# Side-chain swaps in a minibinder against Chitinophaga YjbR

The target is the YjbR protein from Chitinophaga.

Target sequence: MNLDAYTYLQQVRAIALALPGVTEAPCHGTPGFWVHKKLLGRIKEDGETLAIRTQEREKWMEAAPDIFFITDHYQNYPMMLIHLAKVDQKDLAGLFLAAWKERAPKKLQQAYEEPAKKQKKS

Starting minibinder sequence: SEIEELFRILKEIEEQAKKEGQPLEKEYRDFEESLKALERSGDRRKAIRELSRVFVKHKYPFVDLGSQELSELFERFERVLKRLVEEAFQ

Co-folded model of the target and the binder:
Amino acid sequence: MNLDAYTYLQQVRAIALALPGVTEAPCHGTPGFWVHKKLLGRIKEDGETLAIRTQEREKWMEAAPDIFFITDHYQNYPMMLIHLAKVDQKDLAGLFLAAWKERAPKKLQQAYEEPAKKQKKS
Amino acid sequence: SEIEELFRILKEIEEQAKKEGQPLEKEYRDFEESLKALERSGDRRKAIRELSRVFVKHKYPFVDLGSQELSELFERFERVLKRLVEEAFQ
């Protein structure tokens, strides 16, 4: 049931690094995921909690408060905490995509969106 | 064994960090303690979880402060850790 911090890191890597221009670099000494010098999310020191940029945290926290939450530190930031052991991978992918769309340069976003709009396959 | 290889790599990391003057004794001890617990553990999966947590927590201090040599040593460590995790949980 519970996995391990390295597996959670690999799950986050698979989602975040698939987005154009996203790189992995430290944020406060733990893994951070960035686009053009702007943070999308970071894994916290316990290896099991992700802090992610979002403008929709009330929606997520209302739907599943045992998965999505904040602490007092984050009240004034557009960030939300996620229990990686409990989060649905599709939800995590959607959260990273939304953060990326907010933070990525528009030229980068145009390249991503134009191929997706031109063609559907199976 | 993977545990013996991890101990060897960790000793190389400690020696390299000392040569470079890196103040990473706590990080080294945390890794060493986790490997010793894994070596002696009756609950292998719990010990591998602890090693994984220590790796995720401490990798970046070594990489940020270190050299290409330390980075390469941590890449070797990560490859062995990946096999251990896959064997235990997947």

All structures here are computed, and every effect on binding is a prediction drawn from them rather than a measurement.

## Helices 3 and 4 at the target's N-terminal region

The first candidate carries R49K and E78D. In the starting design, R49 on binder helix 3 hydrogen-bonds to the backbone of target N2 and L3 and rests against D4. E78 on helix 4 packs against and hydrogen-bonds to target Y6, and forms a salt bridge with target R13. For this pair, predicted binding is much lower. No reliable pose emerges. Both charges are preserved, so reach or hydrogen-bond geometry probably matters at one or both sites. The starting design remains the incumbent, the base for each candidate until one outranks it.

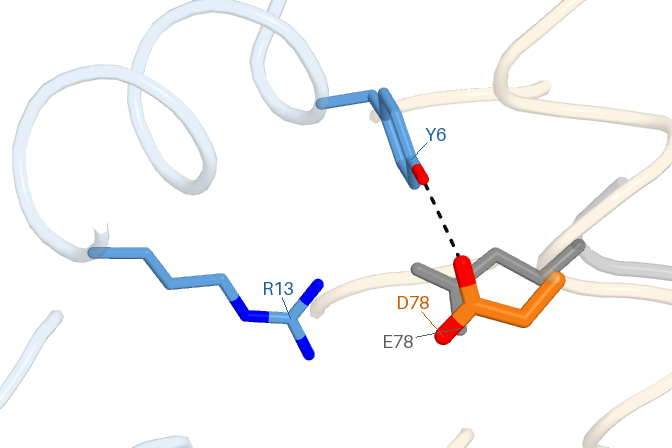
E78D is shown with target Y6 and R13, with the old side chain gray, the new one orange and target residues blue. Here and below, any dashes link polar atoms that lie close in one sampled model; the text follows the consensus of the predictions, so the two can differ.

R49Q alters the same backbone-binding arginine, while Y60H replaces a helix 3 tyrosine that hydrogen-bonds to target E24 and lies against P26 and P31. The computed call is that binding is sharply down. The model cannot place this binder with confidence. Either shorter side chain might fall short of its partners.

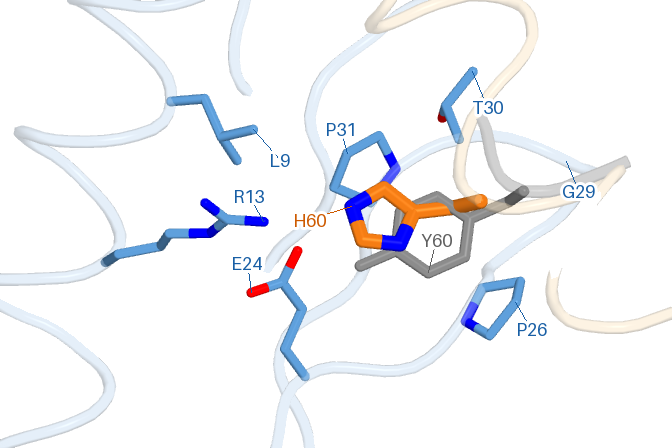
Y60H is overlaid on the earlier pose near target E24, P26 and P31.

R49D alone changes the residue that grips target N2, L3 and D4. Carrying it, the binder forms a predicted interaction far weaker than the incumbent's. Its pose is uncertain. Aspartate cannot donate arginine's hydrogen bonds and is probably also repelled by target D4.

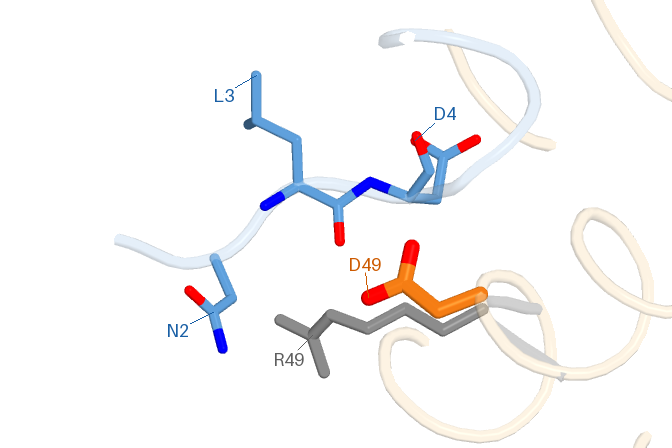
R49D is overlaid on the earlier pose beside target N2, L3 and D4.

A88V and F89L lie at the end of binder helix 4, where A88 has no lasting target contact and F89 leans on target D4. With both in place, the target is expected to be engaged less well than by the incumbent. No dependable contacts can be read. Loss of the aromatic surface could contribute, as could valine's poorer fit to a helix.

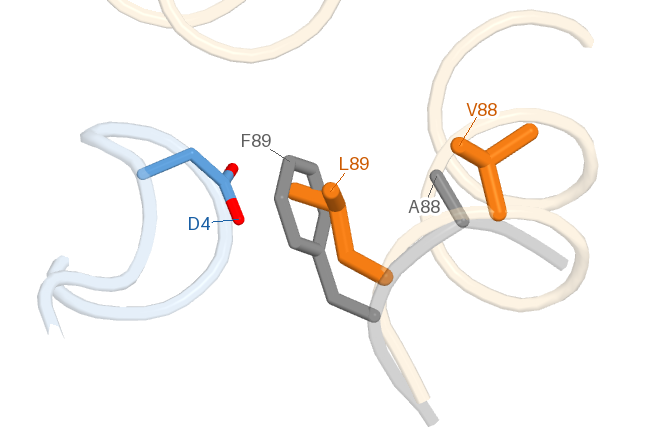
F89L and A88V are overlaid on the earlier pose with target D4.

On helix 3, F55V replaces a ring that packs against target Y6, and K59I removes a positive charge close to target R13. This binder is a weaker predicted hit than the incumbent. Its placement is unresolved, but lost packing on target Y6 may outweigh any relief of charge repulsion.

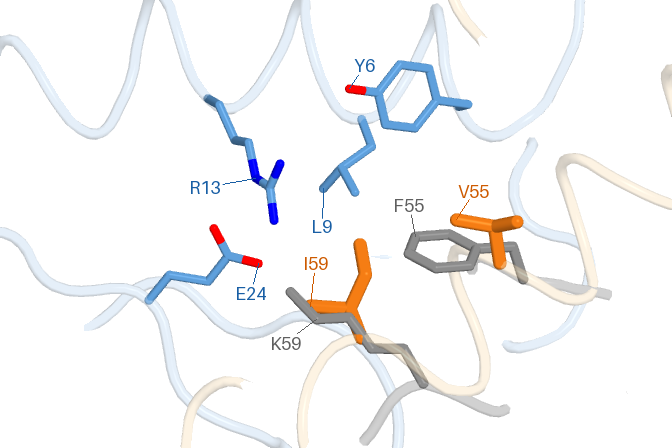
K59I and F55V are shown with target Y6, L9, R13 and E24.

## Helix 3 and its surroundings

K59H changes the same lysine near target R13, and D64S replaces a helix 3 aspartate lying against target P26. For these swaps, modelled binding is much higher, and both enter the incumbent. H59 only grazes target R13 and S64 makes no consistent contact, but binder S52 gains hydrogen bonds to the backbone of target A5 and Y6. A mostly neutral histidine may ease repulsion and let the helix seat better, although neither swap is tested alone.

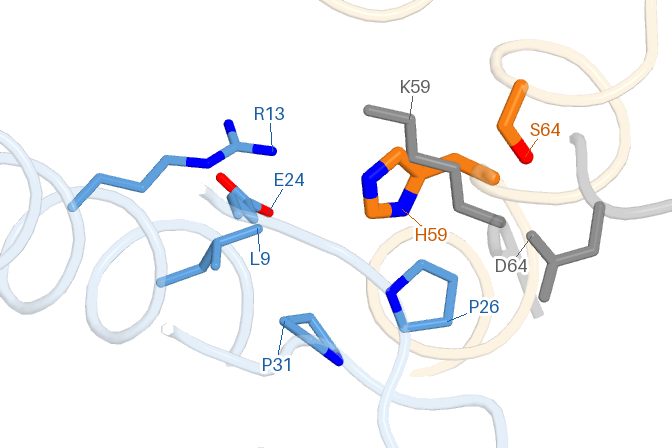
K59H and D64S are shown with target R13, E24 and P26.

F55I and V56F alter neighbours on helix 3: F55 meets target Y6, and V56 fits against target A5, L9 and P31. Here the prediction is that binding is steeply down. No convincing complex results. Phenylalanine may overfill the space that valine occupies, and isoleucine may cover target Y6 less well than a ring does.

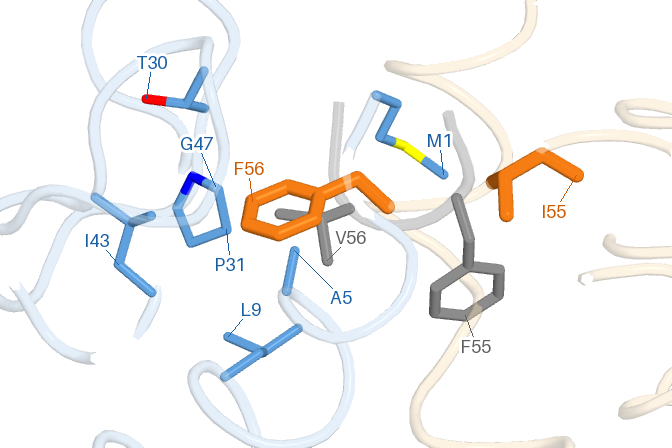
V56F and F55I are shown with target A5, L9 and P31.

R53Y replaces a helix 3 arginine resting on target D46, and L81Y a helix 4 leucine touching target Y6. Carrying both tyrosines, the binder has a far weaker computed interaction than the incumbent. The pose is unreliable. Plausible costs are the loss of a positive charge beside an acidic target loop and crowding around target Y6.

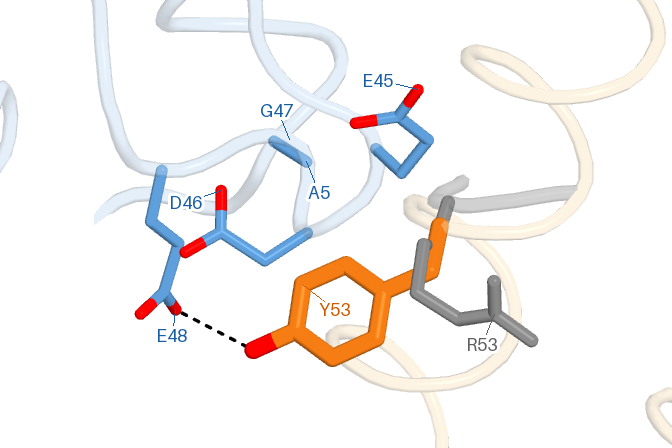
R53Y is shown with target E45, D46, G47 and E48.

The next candidate again puts R53Y at the contact with target D46, now with V85K, which replaces a helix 4 valine against target D4. With these in place, predicted engagement is far poorer than the incumbent's. The binding geometry is undetermined. Any attraction between lysine and target D4 seems insufficient, and the shared R53Y could account for both this loss and the previous one.

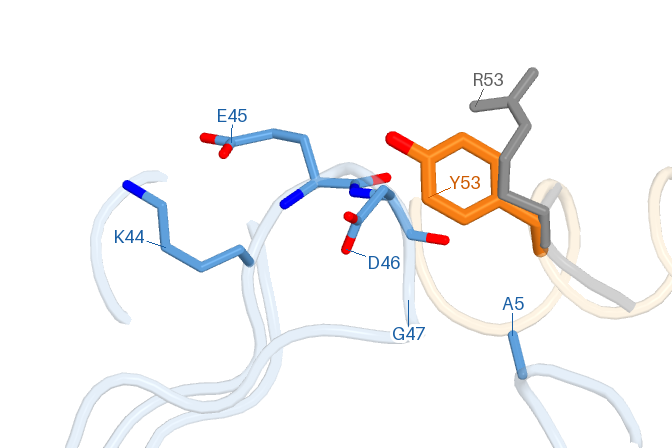
R53Y is overlaid on the earlier pose near target K44, E45 and D46.

S52K replaces the helix 3 serine that hydrogen-bonds to target D4 and the backbone of A5 and Y6. Its partner swap, Y60L, removes the tyrosine now touching target E24, P26, T30 and P31. This binder is modelled as a much weaker hit than the incumbent. No trustworthy pose is found. Lysine probably cannot fit so near the target backbone, while the leucine's share is unknown.

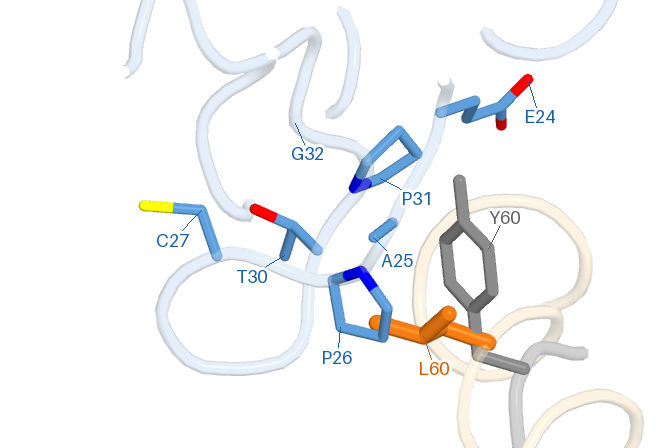
Y60L is overlaid on the earlier pose near target E24, P26, T30 and P31.

R49E and K57E reverse two charges on helix 3, where R49 holds target N2 through D4 and K57 just brushes target G29. For this pair, expected binding is far lower. The new contacts cannot be assigned. The arginine's hydrogen bonds are presumably lost, and added negative charge may be unwelcome near target D4, E45 and D46.

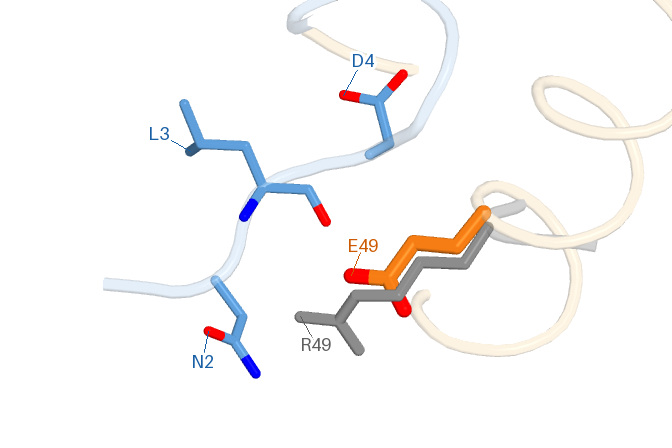
R49E is overlaid on the earlier pose beside target N2, L3 and D4.

R49F and V85Y put aromatic rings at two binder positions that both contact target D4. The model's call is that binding is heavily down. It offers no settled arrangement. Phenylalanine's inability to hydrogen-bond to the target backbone is one likely cost, and tyrosine's bulk may be another.

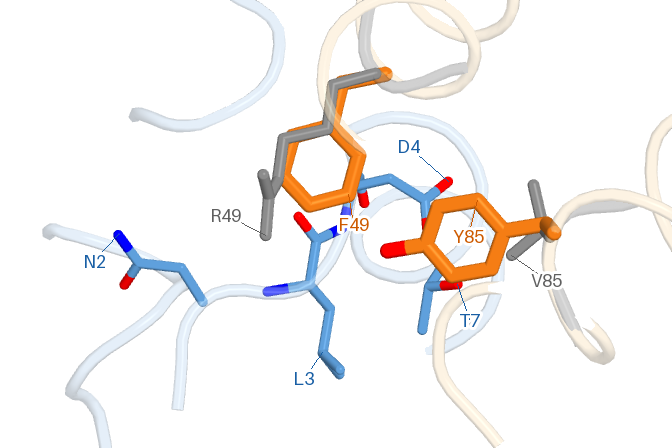
R49F and V85Y are overlaid on the earlier pose with target N2, L3, D4 and T7.

S52L alone replaces the serine bonded to target D4, A5 and Y6. Carrying it, the binder is predicted to interact far more weakly than the incumbent. The complex is poorly defined. Leucine adds bulk and removes the hydroxyl, which suggests that the start of this target helix needs a small hydrogen-bonding partner.

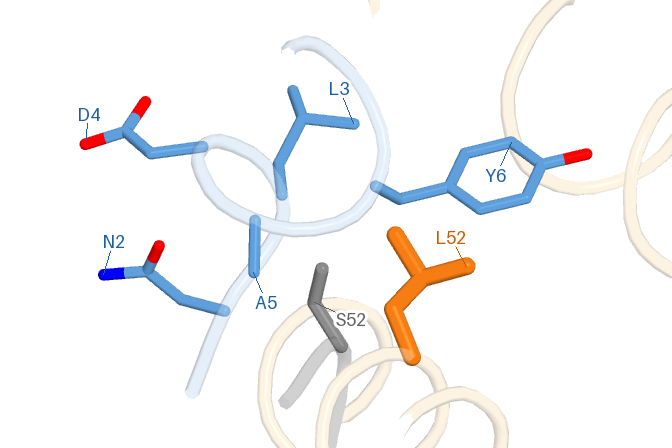
S52L is shown with target D4, A5 and Y6.

## The binder's periphery and its contacts around target Y6 and P26

A17L on helix 1 and L65G on helix 3 change binder residues with no persistent target contact. With both in place, the target is predicted to be engaged better than by the incumbent, and the pair is carried forward. Neither new residue makes a regular contact either. Elsewhere, binder V56 picks up target Y6 and binder Y60 loses target T30. These shifts do not clearly explain the gain, which may arise indirectly through the binder's fold.

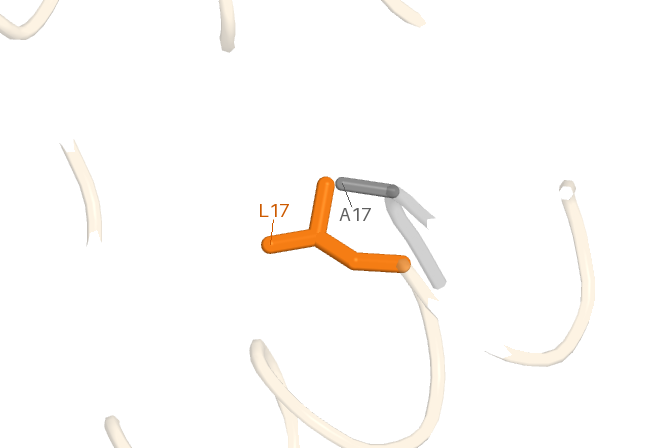
A17L is shown with no target residue close enough to draw.

V85Y now appears alone, replacing the helix 4 valine against target D4. This binder is a far weaker computed hit than the incumbent. Its position on the target is uncertain, but the single swap suggests that there is too little room here for a large ring.

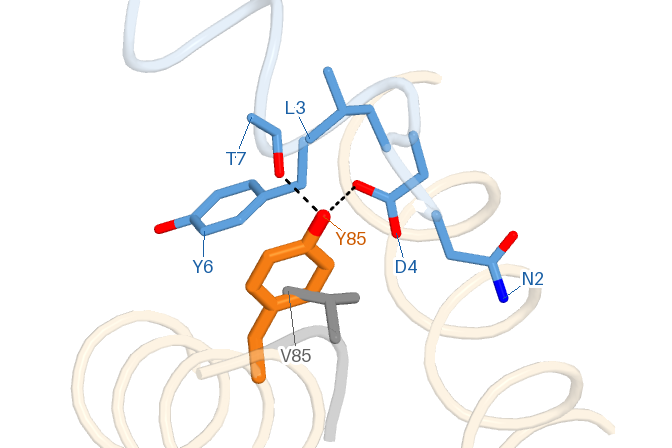
V85Y is shown with target D4, Y6 and T7.

F55I and L81R change two hydrophobic binder residues that both pack against target Y6. For these swaps, predicted binding is much lower. No credible pose is obtained. Removing a ring or adding a charge could each spoil the nonpolar surroundings of that tyrosine.

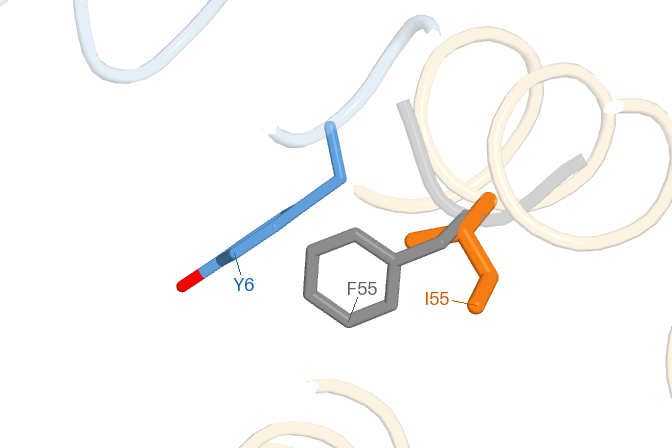
F55I is overlaid on the earlier pose beside target Y6.

S52E replaces the serine at target D4, A5 and Y6, while E78Q neutralizes the glutamate that hydrogen-bonds to target Y6. The computed call is that binding is far down. The contacts are unresolved. A larger, acidic residue beside target D4 probably brings crowding and repulsion, although E78Q may also contribute.

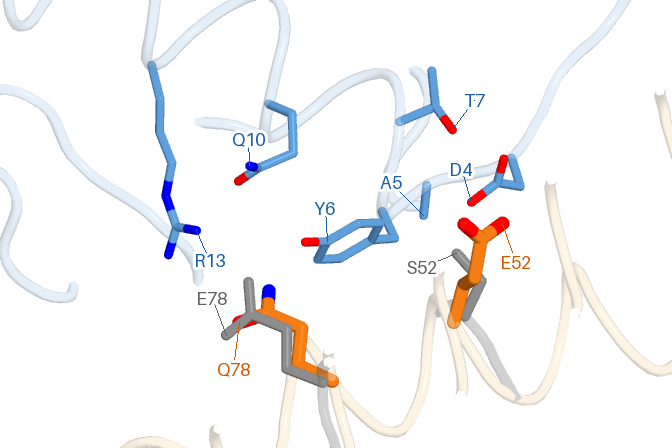
S52E and E78Q are overlaid on the earlier pose with target D4, A5, Y6 and R13.

Y60M replaces the tyrosine that hydrogen-bonds to target E24 and lies against P26 and P31. Carrying it, the binder forms a stronger predicted interaction than the incumbent and takes its place. M60 gives up target E24 and packs across A25, P26, T30 and P31. Binder S64 now touches target P26, while binder V56 loses target Y6. Flexible methionine may follow this proline-containing surface better than a rigid ring does. The hydrogen bond appears dispensable, so the earlier losses with Y60H and Y60L may reflect their shapes or their partner swaps.

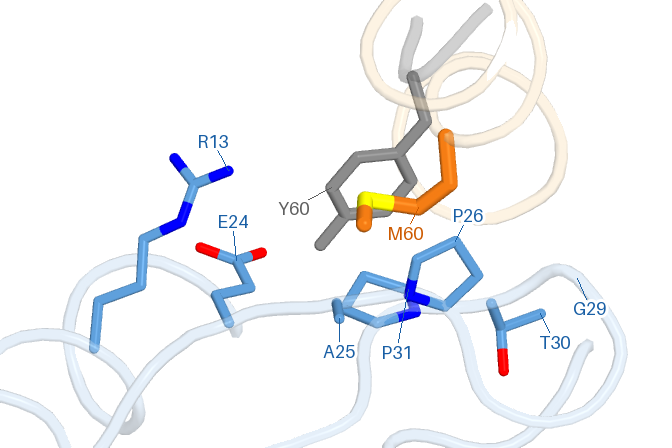
Y60M is shown with target E24, A25, P26, T30 and P31.

E78G removes the helix 4 side chain that hydrogen-bonds to target Y6 and pairs with target R13. With it in place, modelled engagement is far worse than the incumbent's, and the swap is dropped. No firm pose remains. Glycine can supply neither interaction and may also loosen the helix.

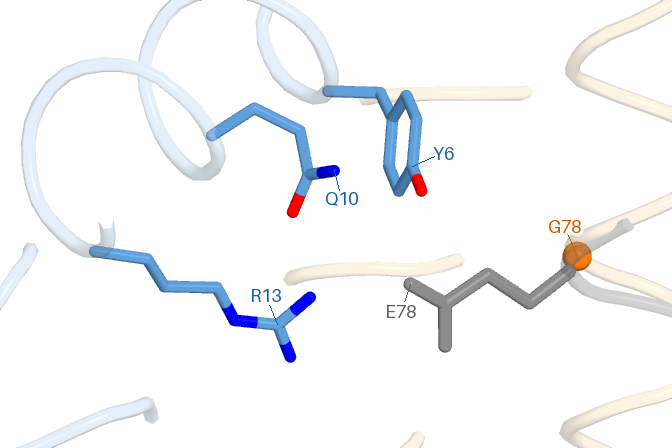
E78G is overlaid on the earlier pose near target Y6, Q10 and R13.

## The whole interface

The best design carries A17L, K59H, Y60M, D64S and L65G. It is predicted to bind far better than the starting design, with a confidently modelled interface.

Final sequence: SEIEELFRILKEIEEQLKKEGQPLEKEYRDFEESLKALERSGDRRKAIRELSRVFVKHHMPFVSGGSQELSELFERFERVLKRLVEEAFQ

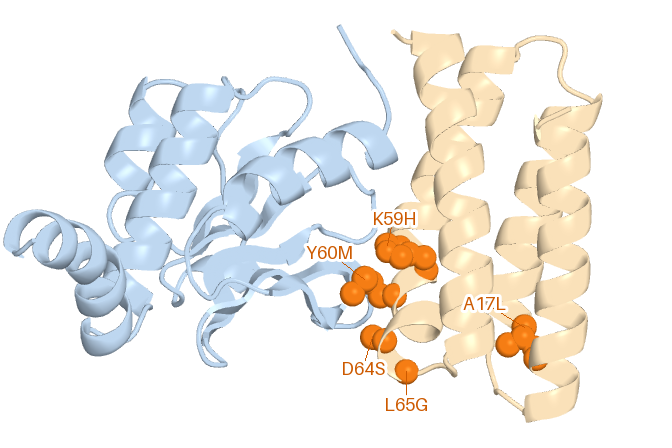
The final complex is shown with the target pale blue, the binder pale orange and the side chains that differ from the start as orange spheres.

The predictions favor a binder that holds the target's N-terminal region through helices 3 and 4. Single swaps give the clearest support to four binder residues: R49 as a long hydrogen-bond donor to the target backbone, S52 as a small hydroxyl at target D4 through Y6, E78 as an acid reaching target Y6 and R13, and V85 as a compact contact with target D4. Paired swaps suggest, less firmly, keeping binder F55 and L81 as hydrophobic partners for target Y6, V56 small, R53 positive and F89 aromatic.

Toward target P26 and P31, the predictions favor flexible, nonpolar methionine over tyrosine at binder position 60. They also favor H59 with S64, which removes a like charge near target R13, and L17 with G65 away from the interface, each supported only as a pair. They disfavor acidic residues next to target D4, bulky side chains at binder positions 52 and 85, and shortening binder R49 or E78.